# Mutating a minibinder against a DUF1857 protein

The target was a DUF1857-domain-containing protein from Magnaporthales: MVTTLHHAHTEPINPPGAEPALTREQVWAGLQRKVRSPAEFVPVIDSYHILSEAGDVVTRTVQFKPNFGPEGKITEVCTSYHPTQILYEMDTGDKVSNVISAGPTGEPTDLFLTYVFDLQNPKGDTESNAKVAKAAVVGTITKIRQLAKEGKI

The starting binder had 66 residues: DEEEEVEKMIEELSDDEEDELVAILFSPDFETKLKAFGRRVGAKSDRAAVLLLRLFLRENAVFLTS

Backbone model:
Amino acid sequence: MVTTLHHAHTEPINPPGAEPALTREQVWAGLQRKVRSPAEFVPVIDSYHILSEAGDVVTRTVQFKPNFGPEGKITEVCTSYHPTQILYEMDTGDKVSNVISAGPTGEPTDLFLTYVFDLQNPKGDTESNAKVAKAAVVGTITKIRQLAKEGKI
Amino acid sequence: DEEEEVEKMIEELSDDEEDELVAILFSPDFETKLKAFGRRVGAKSDRAAVLLLRLFLRENAVFLTS
């Protein structure tokens, strides 16, 4: 029997006091950087290879450092729907979406980042999975803000 | 054994400590932070600190490549 997990986590991209404030274009550029250089965002990734880039689709392999993930390579098909969503489809059957959404005020920097996880046969319990999901979203925003501060996006 | 000892440490982590441990996973200096965290919660070696994170995650990190 296949067990599935469907989980989503959202964080504000520009909470009060955020400096510098990030634009949608900067967040999009950061997410594009994560597609092509994932180890900058997920330090437990040991190695990755871009197998192909064709239009809005990037295919890559990722391998974790020993003791910090499963053995072997994971192949991911990353489809970009500029300027809003990136869909990751893993050869494990798992899917993750990174979604940039507007907030209720309509202001250009009233932005939120959501990760949606659609996992098959998930490991770990519900609480630990939710903590990891939150940390992934927060970590991505933090890295993007750092890159913006350094002028790299 | 070391694995059994680490499993007991995991059972004793507070909610805040669990949050801290997971956040370390996404830090560029995560190995240094993990070793310091391990010492604070009672790990007797750097190897035990790494084992602590590995056992806590139970391979959950694979879905975070995205």
């Amino acid at each position: 029997m296949v067990t599935t997990l469907h989980h989503a986590h959202t964080e504000p991209i520009n909470p009060p006091g955020a400096e510098p404030a990030l634009t949608r274009e900067q967040v999009w550029a950061g997410l594009q950087r994560k597609v092509r250089s994932p180890a900058e965002f997920v330090p437990v990734i040991d190695s990755y290879h871009i197998l192909s880039e064709a239009g809005d689709v990037v295919t890559r392999t990722v391998q974790f450092k020993p003791n910090f993930g499963p053995e072997g390579k994971i192949t991911e098909v990353c489809t970009s729907y500029h300027p809003t969503q990136i869909l990751y489809e893993m050869d494990t059957g798992d899917k993750v979406s990174n979604v940039i959404s507007a907030g209720p005020t309509g202001e250009p920097t009233d932005l939120f980042l959501t990760y949606v996880f659609d996992l098959q046969n998930p490991k770990g319990d519900t609480e630990s999975n939710a903590k990891v999901a939150k940390a992934a979203v927060v970590g991505t925003i933090t890295k993007i803000r750092q890159l913006a501060k350094e002028g790299k996006i | 054994d070391e694995e059994e000892e680490v499993e007991k440490m995991i059972e004793e982590l507070s909610d805040d400590e669990e949050d801290e441990l997971v956040a370390i996973l996404f830090s560029p200096d995560f190995e240094t932070k993990l070793k310091a965290f391990g010492r604070r919660v009672g790990a007797k070696s750097d190897r035990a600190a790494v084992l602590l994170l590995r056992l806590f995650l139970r391979e959950n990190a694979v879905f975070l490549t995205s």

The binder's second helix lay along the target helix bearing Glu127, Lys131, Val132 and Ala135. Its third and fourth helices gathered around target Phe68, on a loop, and its C-terminus reached strands carrying target Arg60, Phe64, Tyr88 and Val96. All structures and outcomes here were computed, and no affinity was measured. Each mutant was made from, and compared with, the best design so far, called the template.

1. Phe56 to Tyr with Ser66 to Val left predicted affinity about the same. The ring at binder position 56 eased away from target Ser128. Val66 sat against target Tyr88 and Val96 as serine had, its backbone still hydrogen-bonded to Lys34 but trading Asn98 for Tyr115. The terminus thus stayed similarly anchored, and the starting design remained the template.

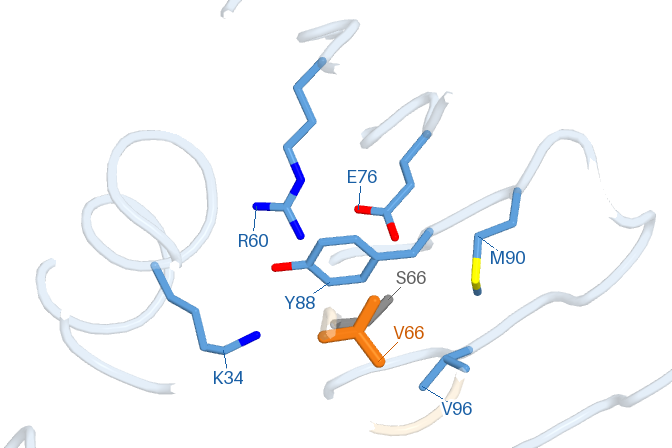
Ser66 to Val near target Lys34, Tyr88 and Val96, with the old side chain gray, the new one orange and target residues blue. Each close-up shows one of several predicted models, with close polar atoms joined by dashes; the text goes by what most predictions agree on, which may be fewer bonds.

2. Ala61 to Ile and Thr65 to Trp made no real difference to predicted affinity and were dropped. Ile61 found no stable partner. Trp65 still met target Phe64 but gave up threonine's contact with Val62 and its hydrogen bonds to Arg60 and Glu76. New contacts from binder Glu59 to target Lys123 and Gly124 may have compensated.

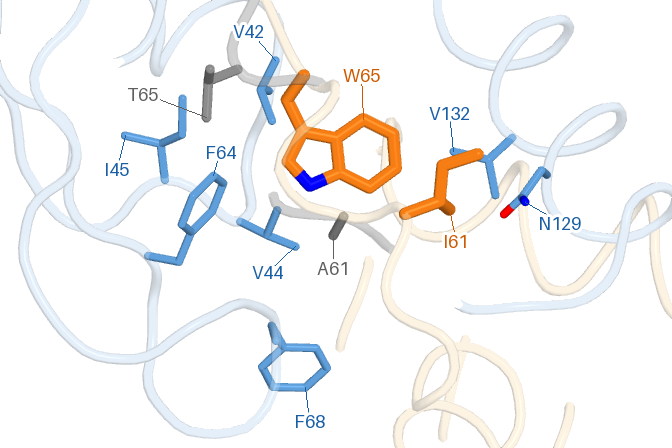
Thr65 to Trp and Ala61 to Ile, with target Ile45, Phe64 and Phe68.

3. With Val22 to Ala and Arg54 to Gln, predicted affinity increased. The smaller Ala22 still reached target Lys131 and Val132, while Gln54 kept target Asn67 and added Phe68. A closer fit at either place could have outweighed the loss of binder Asp15's salt bridge to target Lys131. Both mutations entered the template.

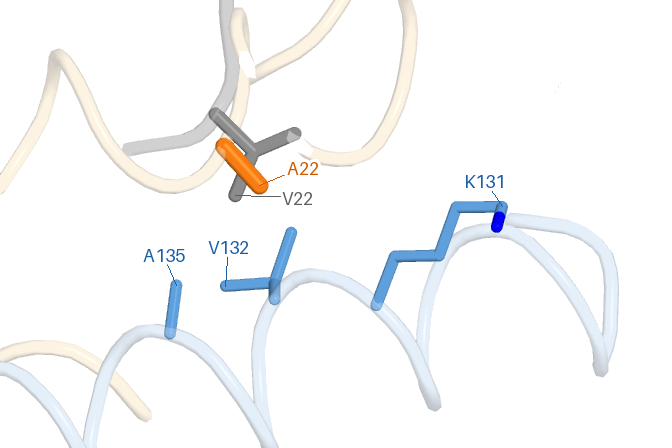
Val22 to Ala beside target Lys131, Val132 and Ala135.

4. Gln54 to Leu with Ser66 to Tyr decreased predicted affinity, so neither was kept. Leu54 retained target Asn67 and Phe68, and Tyr66 extended to target Met90 and Phe117. Elsewhere, binder Phe26 lost target Val42 and binder Ala61 lost target Phe64. The bulky terminus may have shifted the binder, or the loop may prefer a polar neighbor.

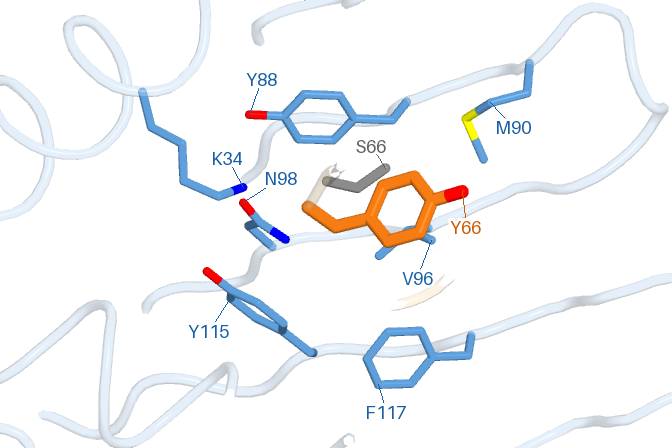
Ser66 to Tyr among target Tyr88, Met90, Val96 and Phe117.

5. Leu25 to Phe and Gln54 to Tyr brought a large decrease in predicted affinity. Phe25 pressed against target Val42 and Val44, in a region leucine had only grazed, while Tyr54 held target Asn67 but lost Phe68. Either ring might have been too large for its place, and the template stood.

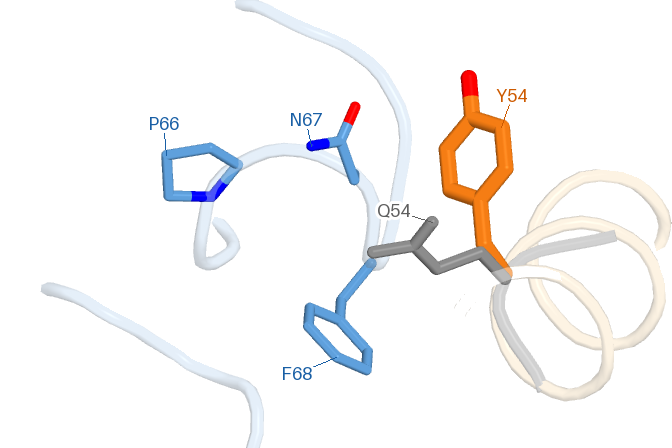
Gln54 to Tyr beside target Pro66, Asn67 and Phe68.

6. After Phe26 to Ile and Glu59 to Gln, predicted affinity decreased, and the pair was discarded. Phe26 had spanned target Val42, Ala135 and Ala136, whereas isoleucine met Ala135 and Gly139. Binder Thr65 also lost target Val62. Since binder residue 59 was peripheral in both forms, the missing ring seems the likelier cause.

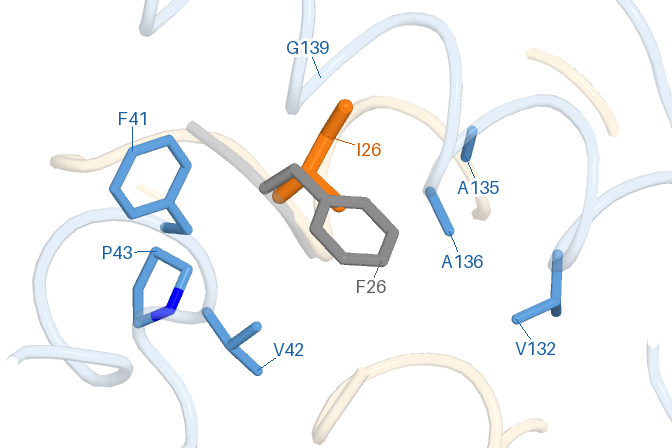
Phe26 to Ile with target Val42, Ala135, Ala136 and Gly139.

7. Phe30 to Met with Phe63 to Asp left predicted affinity essentially level. Met30 kept target Pro43 and Val44 but released Lys65 and Phe68. Asp63 left target Phe117, Leu119 and Val132 for Met90, close to the similarly charged Glu76. The contacts do not readily explain this tolerance, although binder Asp15 regained its salt bridge and Ala61 reached target Pro122 and Lys123. The template was retained.

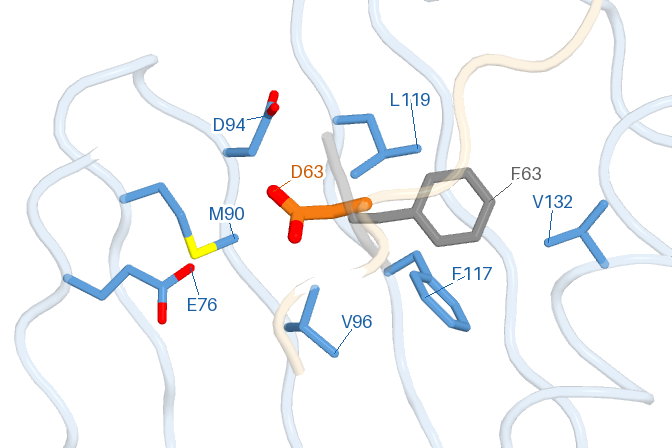
Phe63 to Asp among target Glu76, Met90, Phe117 and Leu119.

8. Thr65 to Gly had no appreciable effect on predicted affinity and was not adopted. Removing the side chain cost its packing against target Ile45, Val62 and Phe64 and its hydrogen bond to Glu76. The backbone bond to target Arg60 survived, and binder Asp15's salt bridge returned. The threonine apparently mattered less than its contacts suggested.

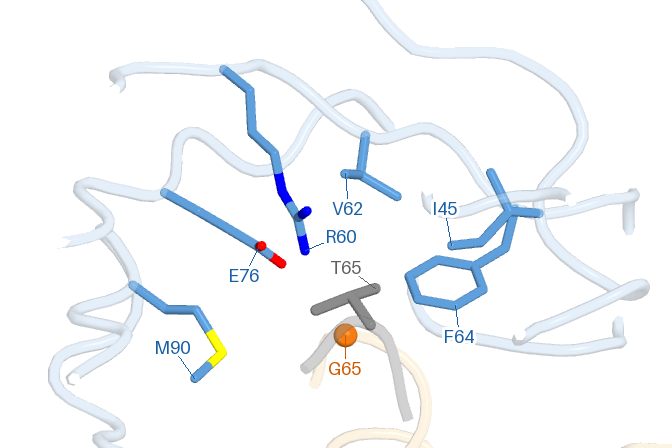
Thr65 to Gly with target Arg60, Val62, Phe64 and Glu76.

9. Asn60 to Val increased predicted affinity. Asparagine had rested against target Asn129, whereas valine lay against Ser128 and Val132, plausibly giving that hydrophobic target side chain a better partner than an amide. Binder Phe26 also reached target Val132, Glu18 hydrogen-bonded to target Ser128, and Asp15 recovered its salt bridge, though some packing elsewhere was lost. This mutant became the template.

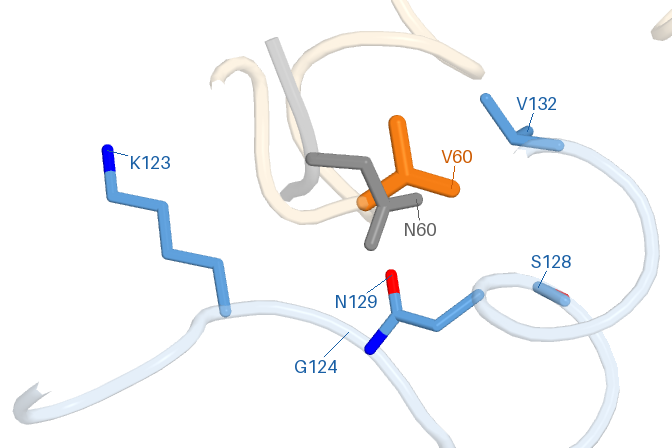
Asn60 to Val beside target Ser128, Asn129 and Val132.

10. Asp19 to Glu with Leu25 to Ala gave an increase in predicted affinity, and both were carried forward. The longer Glu19 moved its salt bridge from target Lys131 to Lys134, while binder Glu18 paired with Lys131. Ala25 drew back from target Val44, and binder Phe26 regained target Val42. Engaging both lysines is an attractive explanation, but reduced bulk at position 25 may also have helped.

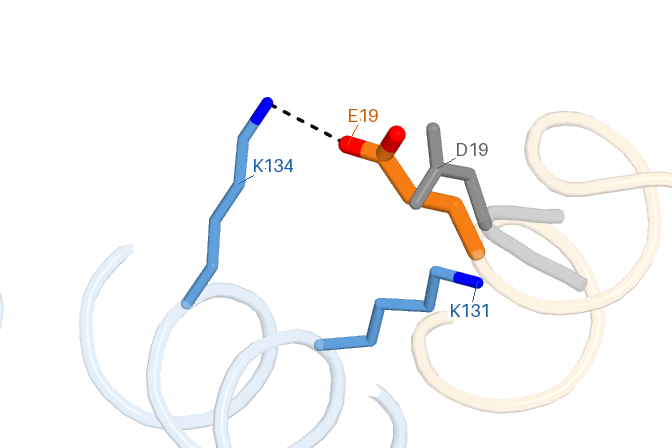
Asp19 to Glu with target Lys131 and Lys134.

11. With Glu18 to Asp and Gln54 to His, predicted affinity decreased sharply. The shorter Asp18 kept the salt bridge to target Lys131 but lost the hydrogen bond to Ser128. His54 bonded to the backbone of target Asn67 yet left Phe68, as tyrosine had. Either loss could have contributed, and both mutations were rejected.

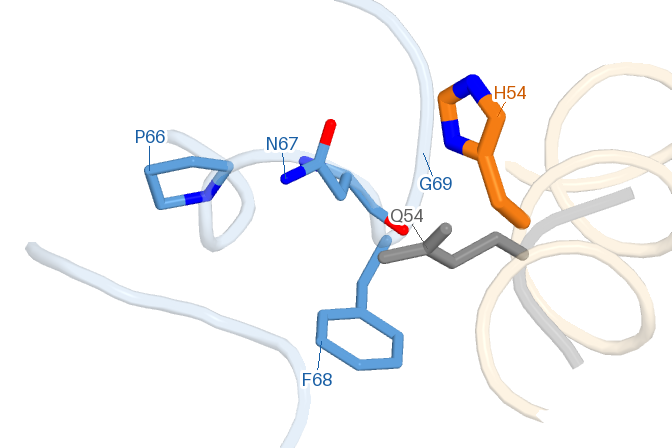
Gln54 to His beside target Asn67, Phe68 and Gly69.

12. Ser27 to Asp left predicted affinity much as it was. Either side chain at this binder loop position only brushed target Pro43, so the added charge presumably had little to act on. The template kept serine.

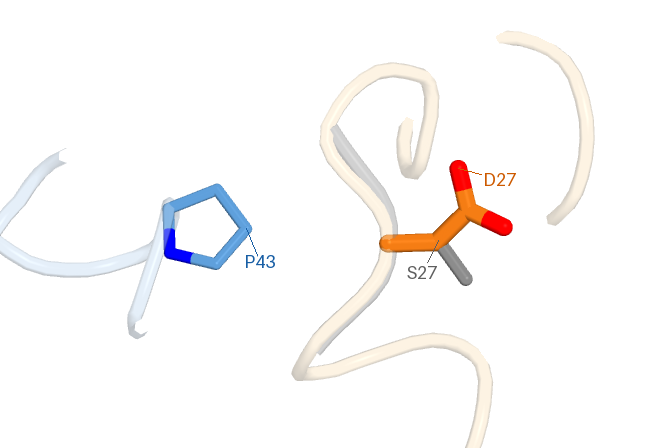
Ser27 to Asp near target Pro43.

13. On changing Asp15 to Gln, predicted affinity held steady. Aspartate had paired with target Lys131 while lying near the negative Glu127, and glutamine hydrogen-bonded to both. Removing an attraction and a repulsion together probably balanced out, and the mutation was not kept.

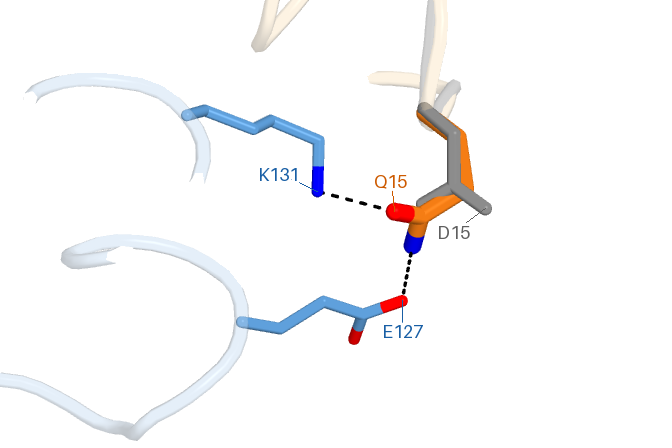
Asp15 to Gln with target Glu127 and Lys131.

14. Asp15 to Gln combined with Glu59 to Gln produced no clear change in predicted affinity. Gln15 hydrogen-bonded to target Lys131, and the backbone of Gln59 bonded to that of target Gly124. This extra link at the rim seemed to add little, and the template stayed.

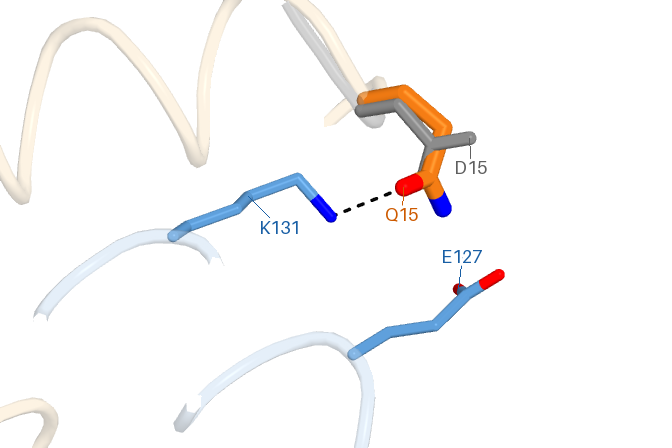
Asp15 to Gln in the double mutant, beside target Glu127 and Lys131.

15. Leu53 to Pro greatly decreased predicted affinity and was discarded. Leucine had leaned on target Phe68, while proline made no lasting target contact, and binder Phe26 lost target Val132. Proline lacks the backbone NH needed for helical hydrogen bonding, so it may also have distorted the binder's fourth helix.

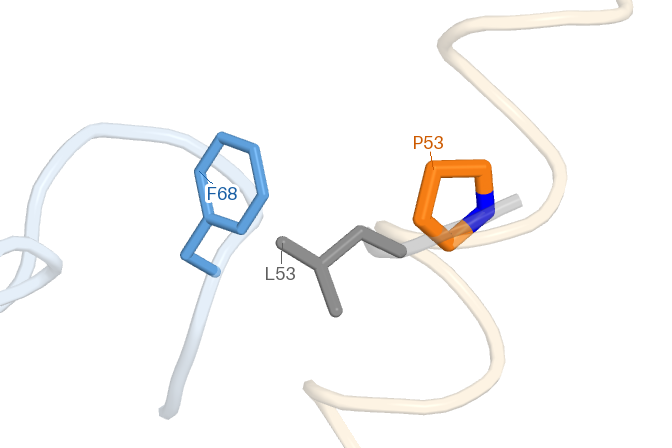
Leu53 to Pro beside target Phe68.

16. Asp15 to Ser left predicted affinity about unchanged, and the template kept aspartate. Serine replaced the salt bridge to target Lys131 with a hydrogen bond and removed the charge near Glu127, apparently the same even trade that glutamine had made.

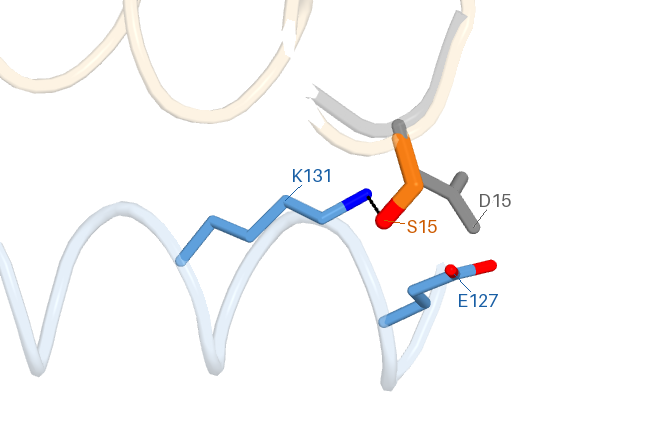
Asp15 to Ser with target Glu127 and Lys131.

The best design was mutant 10: DEEEEVEKMIEELSDDEEEELAAIAFSPDFETKLKAFGRRVGAKSDRAAVLLLQLFLREVAVFLTS

It carried Asp19 to Glu, Val22 to Ala, Leu25 to Ala, Arg54 to Gln and Asn60 to Val. Its predicted affinity was far above that of the start, and its interface was confidently modelled.

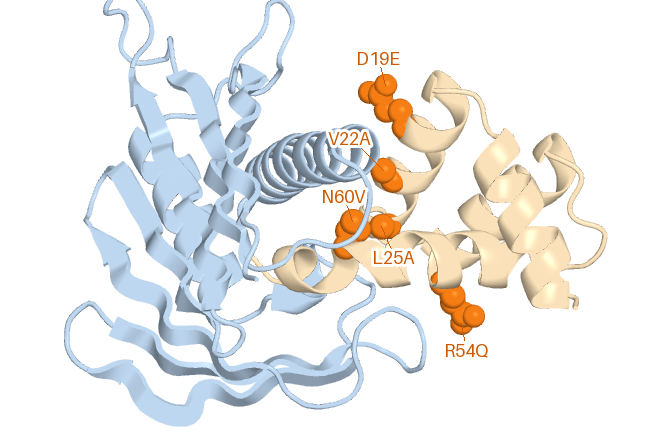
The final complex, with the target pale blue, the binder pale orange and the mutated side chains as orange spheres.

The predictions favor a binder that surrounds target Val132 with nonpolar side chains. Val60 has the clearest support, having been tested alone, while a small Ala22 and an aromatic Phe26 are supported by paired mutations. On similarly paired evidence, they favor glutamates at binder positions 18 and 19 facing target Lys131 and Lys134, a small residue at 25, and Gln54 joining binder Leu53 against target Phe68. Binder positions 15, 27 and 65 appear permissive. The predictions argue against proline at 53 and, less separably, against rings at 25, 54 or 66, leucine at 54, a shorter acid at 18 and loss of the ring at 26.